# Substitutions in an antibody Fv modelled against a winged helix-turn-helix regulator

Target, a winged helix-turn-helix transcriptional regulator from Actinomycetota (possibly one domain of it): MDATWTALADPHRRAMLDVLRERACAVGELVDELGFTQPTTSKHLRVLREAGLVKVRVHAQRRIYSIDLEQMAELDAWLAPFRQLWNERLDALGRHLDRSEPRSGEDERTQERPRDENRGRGR

Starting Fv: VH: EVHLQQSGPELVKPGASVKMSCKTSGYSFTSRATHWMKQSHGKSLEWIGGIHTKAGVTTYNQKFKVRATLTVGRSSSTAYMDLRSLTSEDSAVYYCVRAMSIRGKYKRVWGAGTTVTVSS VL: DIVLTQSPGSLTVSLGQRATISCRASESLYSDGDNYLHWYQQKPGQSPKLLIYRAYGLGFGIPARFNGSGSGTDFALTINPVEADDVATYFCQQAFDDPLTFGGGTKLEIK

Predicted complex (target, then binder):
Amino acid sequence: MDATWTALADPHRRAMLDVLRERACAVGELVDELGFTQPTTSKHLRVLREAGLVKVRVHAQRRIYSIDLEQMAELDAWLAPFRQLWNERLDALGRHLDRSEPRSGEDERTQERPRDENRGRGR
Amino acid sequence: EVHLQQSGPELVKPGASVKMSCKTSGYSFTSRATHWMKQSHGKSLEWIGGIHTKAGVTTYNQKFKVRATLTVGRSSSTAYMDLRSLTSEDSAVYYCVRAMSIRGKYKRVWGAGTTVTVSS
Amino acid sequence: DIVLTQSPGSLTVSLGQRATISCRASESLYSDGDNYLHWYQQKPGQSPKLLIYRAYGLGFGIPARFNGSGSGTDFALTINPVEADDVATYFCQQAFDDPLTFGGGTKLEIK
């Protein structure tokens, strides 16, 4: 887990993960897209692979890199309690705003808010 | 279709600065690097530097590092290059360039260039 | 800096013939199955146009009569058959390491 956080701290590596999220790539394709040098790109890919964030498959003499979903699931699990805490604070704020709404003396209506599905990708 | 629109020609005196722009349309601005190239009349190209907005990474050719500054305006999808302390040797066409991949084929989109003329 | 040396400096061919332009790098451009050498075409008053990427890949919209070859330090661009529209200056560019560098160019003329 420490290697994962260290690997994610570098902006080159985050940019590489963004490209690999869209599709698997060889080193040359990452160099083309990101504009980093080949030695820099290869160095950062090694760090990502050793941290378990990417995996490599050899195909036709090229090394094809892709996201390692197993390690990403562990990162997601680490974040889950923080998402729960945030959701609890939003629920508490919602209840506070409902209690604070001025009454007109007629009908007590539950303040209707549009419900968005909060199942978006990580914040 | 990705299009890069570069700012118009500049005529300046020695010692001045210029700031040229490169506006991207039709493609995500922040997820790709923008490179800047210099071409003096009748000569080959020189790489000045590149900027990757999302990564926050800027790299410079050492030859230009003290006089060139690359920046971006995210809301306007525009890359900028500020070139300072101009001399006659800076008279050139300056290109911005971005890479993309279409159906597995690599393409580079070049702006039309900004002509800078430095005259005494 | 990686120096790219192009030859010849200029080349005159007849329509329908083969043109070959060479590019030699001061250091190997090969790593992990790729050669980091690009070829560009530039016509007067126009920006460069990518022809070949990473030594062999045909750029988007580029006709198959353009072909790249070579590896390591020695590379070539072949145009076969040469057509009238091919009158231009051709540059190689290395994308291996900073600073990115270009060859000096080869002017292609028809007859």

The site spans a helical face from P11 to E22, an acidic helix carrying G28, D32 and E33, the following loop, and a helix bearing Q38 and P39, with R62 on a nearby strand. Unprefixed residues are the target's, while H: and L: mark the antibody's heavy and light chains, each numbered sequentially. All structures and binding effects described here are computed, not measured.

## Step 1: L:F96M/L:D97I

In CDR-L3, L:F96 lies against Q38 and P39 and forms a backbone-to-backbone hydrogen bond with Q38, while L:D97 touches P39. The pair is predicted to fall far short of the starting design, which remains the current lead.

Both new side chains only graze the target, and the hydrogen bond disappears. The ring may help seat this loop, though the two substitutions cannot be separated.

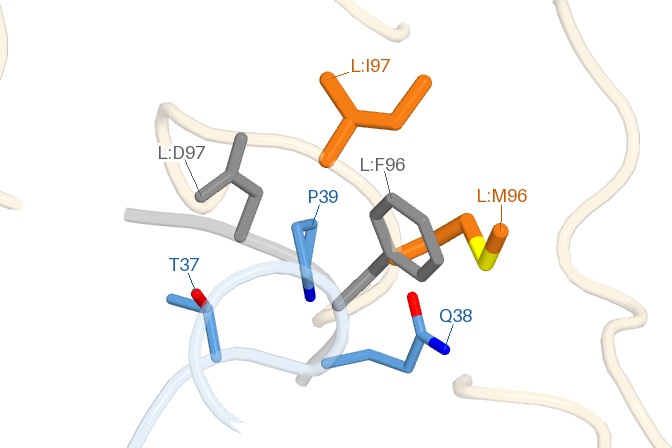
L:F96M/L:D97I beside T37, Q38 and P39, with old side chains gray, new ones orange and target residues blue. Only one of the repeated predictions is pictured each time, with dashes for its possible hydrogen bonds; the text follows the consensus of the predictions, so the two can differ.

## Step 2: H:R32K/L:D34F

H:R32 in CDR-H1 forms a salt bridge with E33, and L:D34 in CDR-L1 brushes G28 and R62. In the model, the change likely disfavors complex formation, and it is dropped.

Lysine keeps the bridge, and phenylalanine meets A26, G28 and R62. The added packing may not repay the loss of a negative charge near R62.

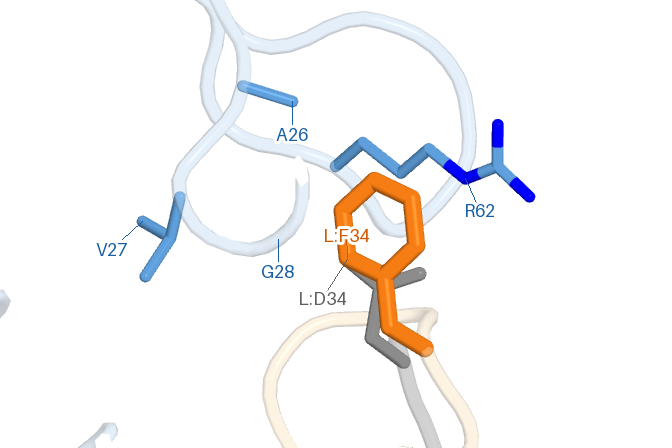
L:D34F with A26, V27, G28 and R62.

## Step 3: H:Y106S/L:F96Y

H:Y106 in CDR-H3 rests on D32, and L:F96 holds Q38 and P39. Incorporating the pair is expected to leave affinity about the same, so the lead stands.

Serine makes only marginal contact with D32, while tyrosine preserves the packing and backbone bond of L:F96. A large ring thus seems dispensable at H:106.

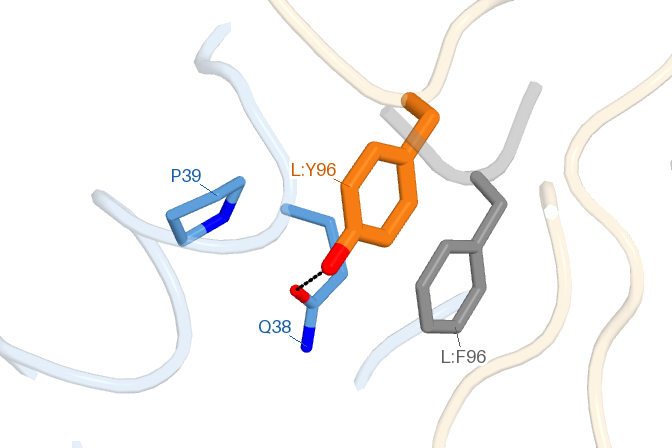
L:F96Y with Q38 and P39.

## Step 4: L:Y36M/L:R54Y

L:Y36 in CDR-L1 contacts G28, V31 and Q38 and hydrogen-bonds to the G28 backbone. L:R54 in CDR-L2 touches G28 and forms a salt bridge with D32. The set is predicted to underperform the current lead by a wide margin and is discarded.

The pose shifts. L:Y54 bonds to the G28 backbone, but the salt bridge, the V31 contact and L:F96's hold on Q38 are lost. Either substitution could be responsible.

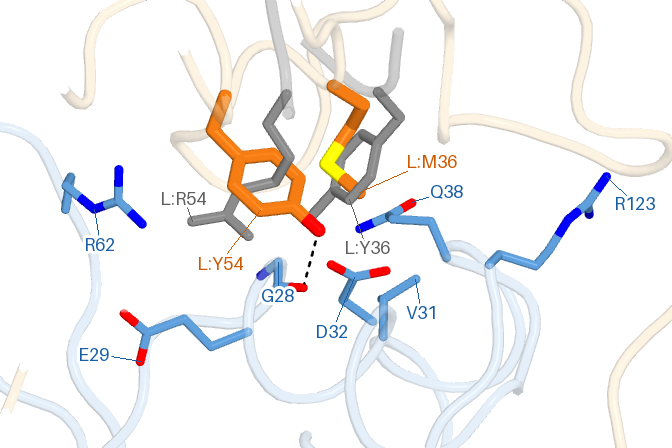
L:R54Y/L:Y36M with G28, E29, V31, D32, Q38, R62 and R123.

## Step 5: H:A33P/L:Y36N

H:A33 in CDR-H1 skims E33 and L34, while L:Y36 spans G28, V31 and Q38. The prediction is that this change strongly disfavors complex formation, and it is not kept.

The complex cannot be placed reliably, so new contacts are unknown. Proline restricts the backbone and asparagine removes a broad ring, and either might unsettle the fit.

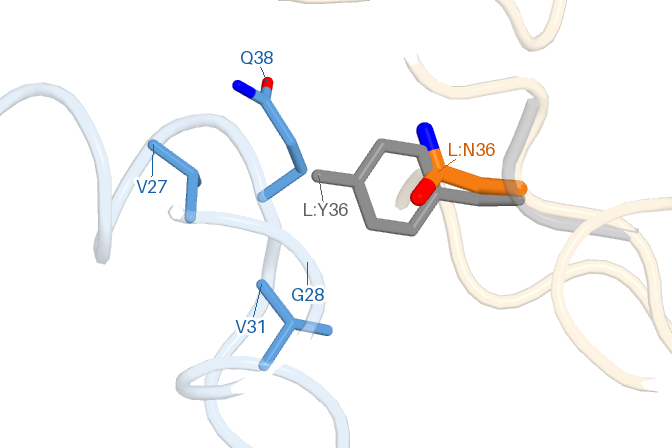
L:Y36N laid onto the earlier design's pose, with V27, G28, V31 and Q38.

## Step 6: H:A55G/L:D32Y

H:A55 in CDR-H2 touches P11. L:D32 in CDR-L1 lies loosely near several residues, including Q38, R62 and R63. Incorporating the pair is expected to reduce affinity, and the lead is unchanged.

Glycine makes no lasting contact, and tyrosine settles against R63. Losing a methyl group at P11, or an acid beside the arginines, could explain the decline.

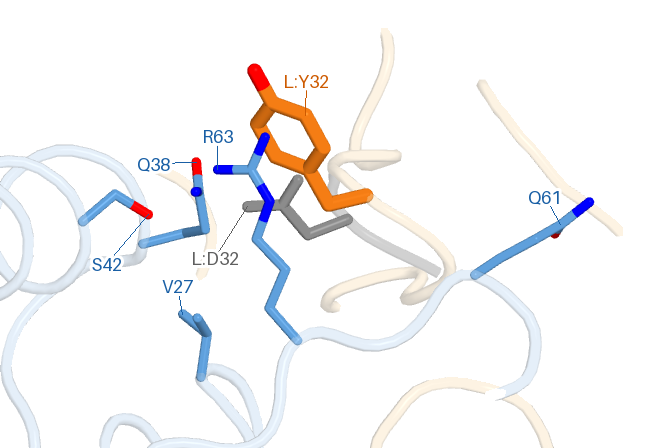
L:D32Y with V27, Q38, S42, Q61 and R63.

## Step 7: H:Y106F/L:Y36N

H:Y106 contacts D32, and L:Y36 covers G28, V31 and Q38. The set is computed to trail the current lead badly and is set aside.

Phenylalanine touches D32 and E33. Asparagine hydrogen-bonds to Q38 but gives up G28 and V31. New heavy-chain salt bridges to E22 and D32 do not compensate, and L:Y36N, shared with step 5, is the likelier cause.

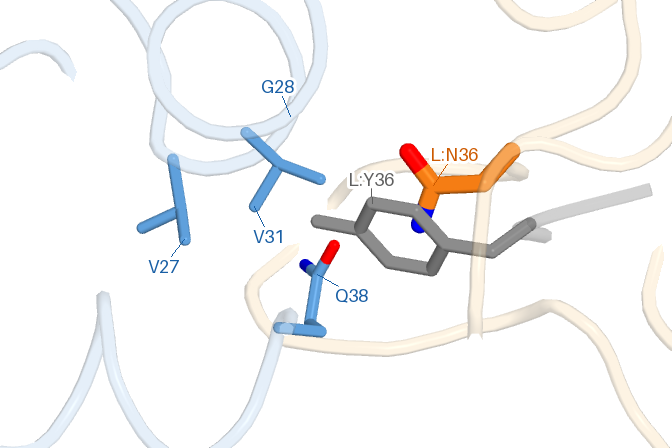
L:Y36N with V27, G28, V31 and Q38.

## Step 8: L:S31T/L:R54L

L:S31 in CDR-L1 touches and hydrogen-bonds to Q38, while L:R54 pairs with D32. As modelled, the change heavily disfavors complex formation, and it is dropped.

Threonine stays against Q38 without the hydrogen bond, and leucine touches G28 but cannot form the salt bridge. Together with step 4, this suggests that the acidic helix needs a positive partner here.

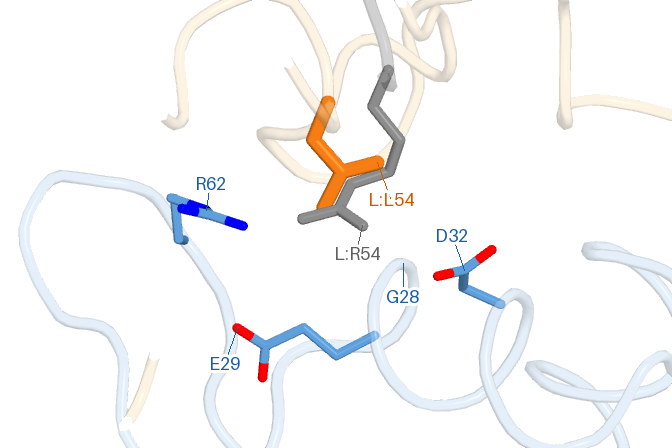
L:R54L with G28, E29, D32 and R62.

## Step 9: H:Y106F/L:S31A

H:Y106 lies against D32, and L:S31 hydrogen-bonds to Q38. Incorporating the pair is predicted to boost affinity, and this design becomes the current lead.

Each residue loses a hydroxyl but stays against its partner. The serine's hydrogen bond is apparently dispensable. Burying fewer polar groups may help, but the contacts neither explain the gain nor assign it to one substitution.

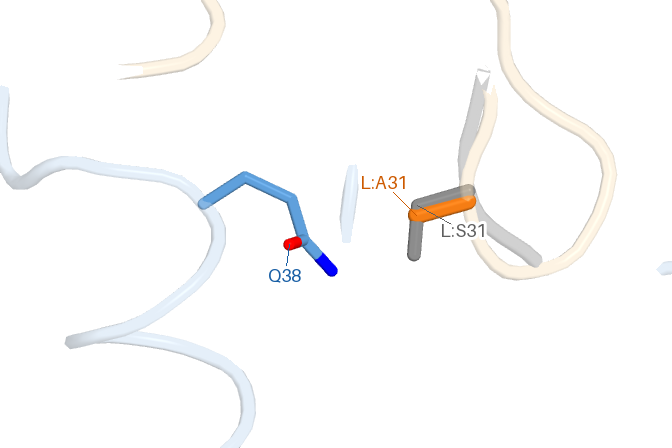
L:S31A with Q38.

## Step 10: L:F96G/L:D97M

L:F96 supplies packing and a backbone bond at Q38, and both it and L:D97 touch P39. The set is predicted to underperform the current lead and is not retained.

Glycine and methionine make only glancing contacts, and the backbone bond is lost. As in step 1, the ring may be what positions the main chain, although L:D97 again changes with it.

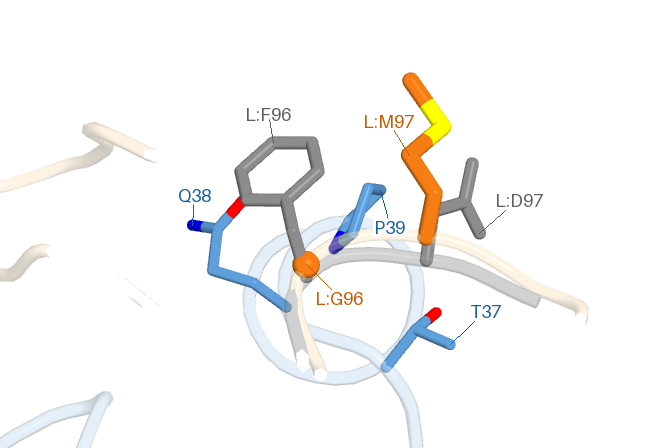
L:F96G/L:D97M with T37, Q38 and P39.

## Step 11: H:V57I/H:M100F

H:V57 in CDR-H2 sits against P11, H12 and F36, while H:M100 in CDR-H3 has no consistent target contact. In the model, the change likely favors complex formation, and both substitutions join the lead.

Isoleucine keeps the same partners, and phenylalanine just grazes E33. H:R32 gains V19, while H:A33 gains contact with L34 and a backbone bond to E33. Isoleucine may fill its largely nonpolar patch better, or phenylalanine may help seat CDR-H1 indirectly.

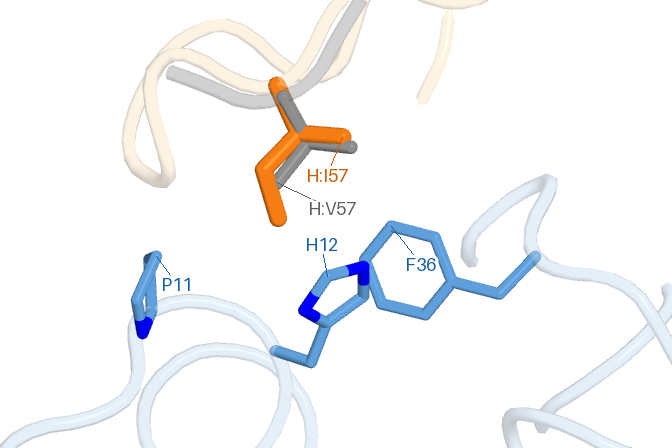
H:V57I with P11, H12 and F36.

## Step 12: H:A55Y/L:F96Y

H:A55 touches P11, and L:F96 engages Q38 and P39. Incorporating the pair is expected to alter affinity little, and it is not carried forward.

H:Y55 reaches P11, R14, A15 and D18, hydrogen-bonding to the last, and L:Y96 again behaves like phenylalanine. However, the CDR-H1 contacts gained in step 11 vanish, which may cancel any benefit.

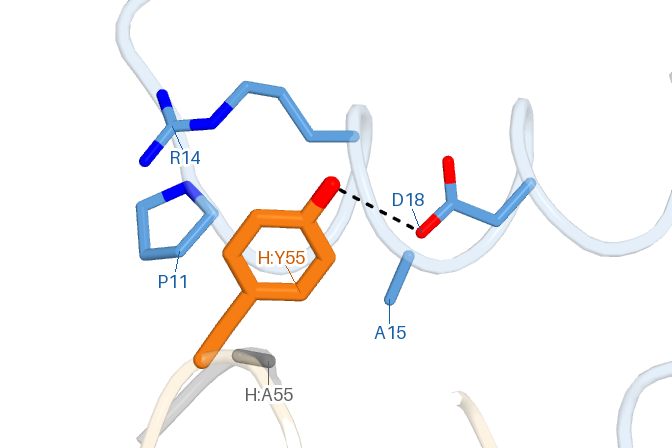
H:A55Y with P11, R14, A15 and D18.

## Step 13: H:S31Q/L:Y36N

H:S31 in CDR-H1 lightly contacts V19, E22 and L34, while L:Y36 lies across G28, V31 and Q38. The set is predicted to fall well below the current lead and is discarded.

Glutamine remains peripheral, and asparagine again offers only a hydrogen bond to Q38. L:Y36N has now fared poorly with three different partners, which implicates the lost ring.

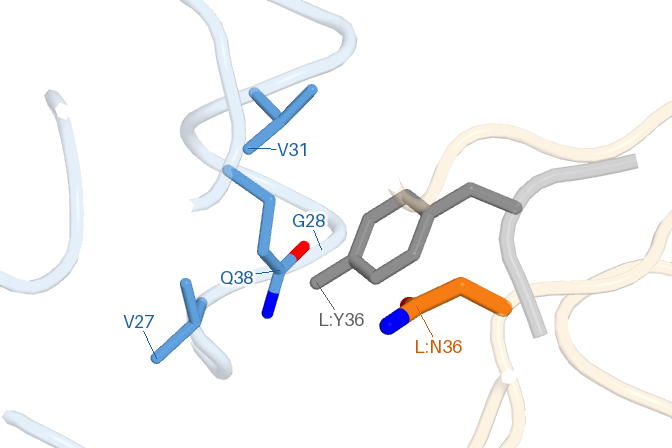
L:Y36N with V27, G28, V31 and Q38.

## Step 14: L:Y36F/L:D98N

L:Y36 combines ring packing with a hydrogen bond to the G28 backbone, and L:D98 in CDR-L3 touches T37. By prediction, the change leaves complex formation essentially unaffected, so the lead stands.

Phenylalanine keeps G28, V31 and Q38 without the bond, and asparagine keeps T37. The ring appears to matter more than its hydroxyl, though new L:D32 contacts with V27 and Q38 may compensate.

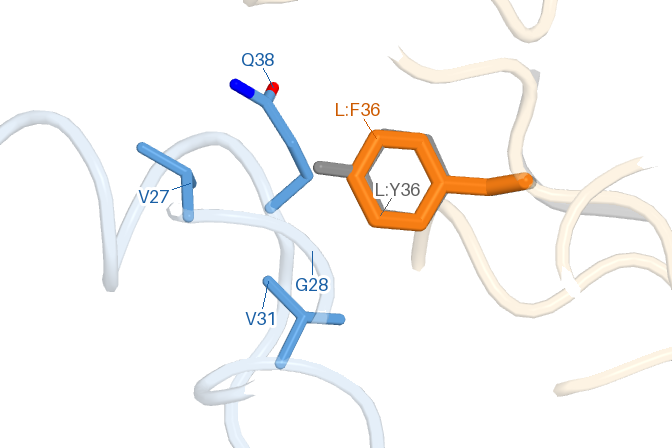
L:Y36F with V27, G28, V31 and Q38.

## Step 15: L:D32P/L:D34N

L:D32 hovers near Q38, S42, Q61 and R62, and in this lead L:D34 forms a salt bridge with R62. Incorporating the pair is expected to reduce affinity sharply, and it is dropped.

Proline loses touch with the target, and asparagine merely brushes G28. The R62 bridge disappears, as does a hydrogen bond from L:H38 to the target's D32. Lost negative charge, a distorted loop or both could be responsible.

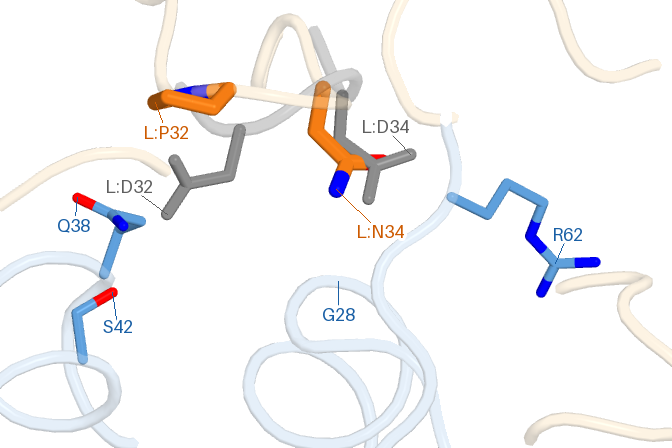
L:D32P/L:D34N with G28, Q38, S42 and R62.

## Step 16: L:A31K/L:Y36W

L:A31 and L:Y36 both touch Q38, and the tyrosine also engages G28 and V31. The set is computed to underperform the current lead severely and is not kept.

Lysine scarcely reaches Q38, and tryptophan retains only G28. The larger side chains may fit poorly in this space, so aromatic character alone may not suffice at L:36.

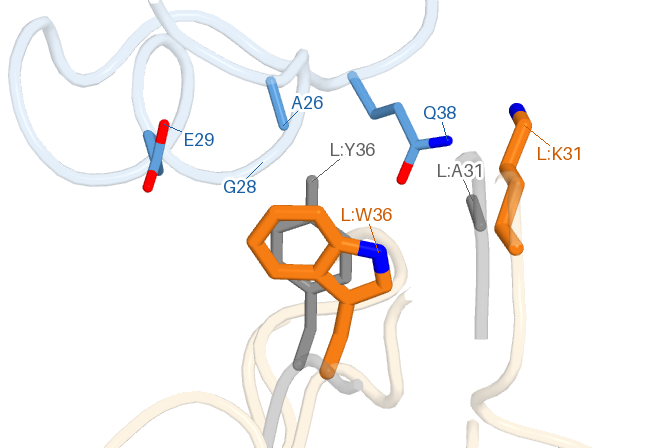
L:Y36W/L:A31K with A26, G28, E29 and Q38, the old binder laid onto the new pose.

## Final design

The best design comes from step 11 and carries H:V57I/H:M100F/H:Y106F/L:S31A. It is predicted to bind better than the starting Fv, with a confidently modelled interface.

Final Fv: VH: EVHLQQSGPELVKPGASVKMSCKTSGYSFTSRATHWMKQSHGKSLEWIGGIHTKAGITTYNQKFKVRATLTVGRSSSTAYMDLRSLTSEDSAVYYCVRAFSIRGKFKRVWGAGTTVTVSS VL: DIVLTQSPGSLTVSLGQRATISCRASESLYADGDNYLHWYQQKPGQSPKLLIYRAYGLGFGIPARFNGSGSGTDFALTINPVEADDVATYFCQQAFDDPLTFGGGTKLEIK

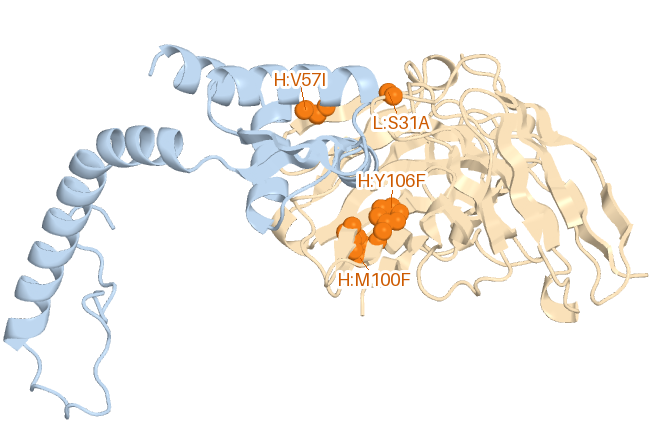
The whole final complex, with the target pale blue, the binder pale orange and side chains that differ from the start as orange spheres.

## What the predictions favor

Around G28, V31, Q38 and P39, the predictions favor tyrosine or phenylalanine at both L:36 and L:96, with a small residue such as alanine at L:31. They also favor complementary charges: L:R54 against the target's D32, H:R32 against E22 and E33, and L:D34 against R62. H:K54 pairs with D18 but was never varied.

The best heavy chain places isoleucine at H:57 against P11, H12 and F36, and phenylalanine at H:100 and H:106. Because every substitution came in a pair, individual contributions remain inferences.

The changes to avoid, on these predictions, are nonaromatic residues at L:36 or L:96, added bulk at L:31 and L:36 together, and loss of charge at L:32, L:34 or L:54. Extra contacts elsewhere do not reliably make up for disturbing these positions.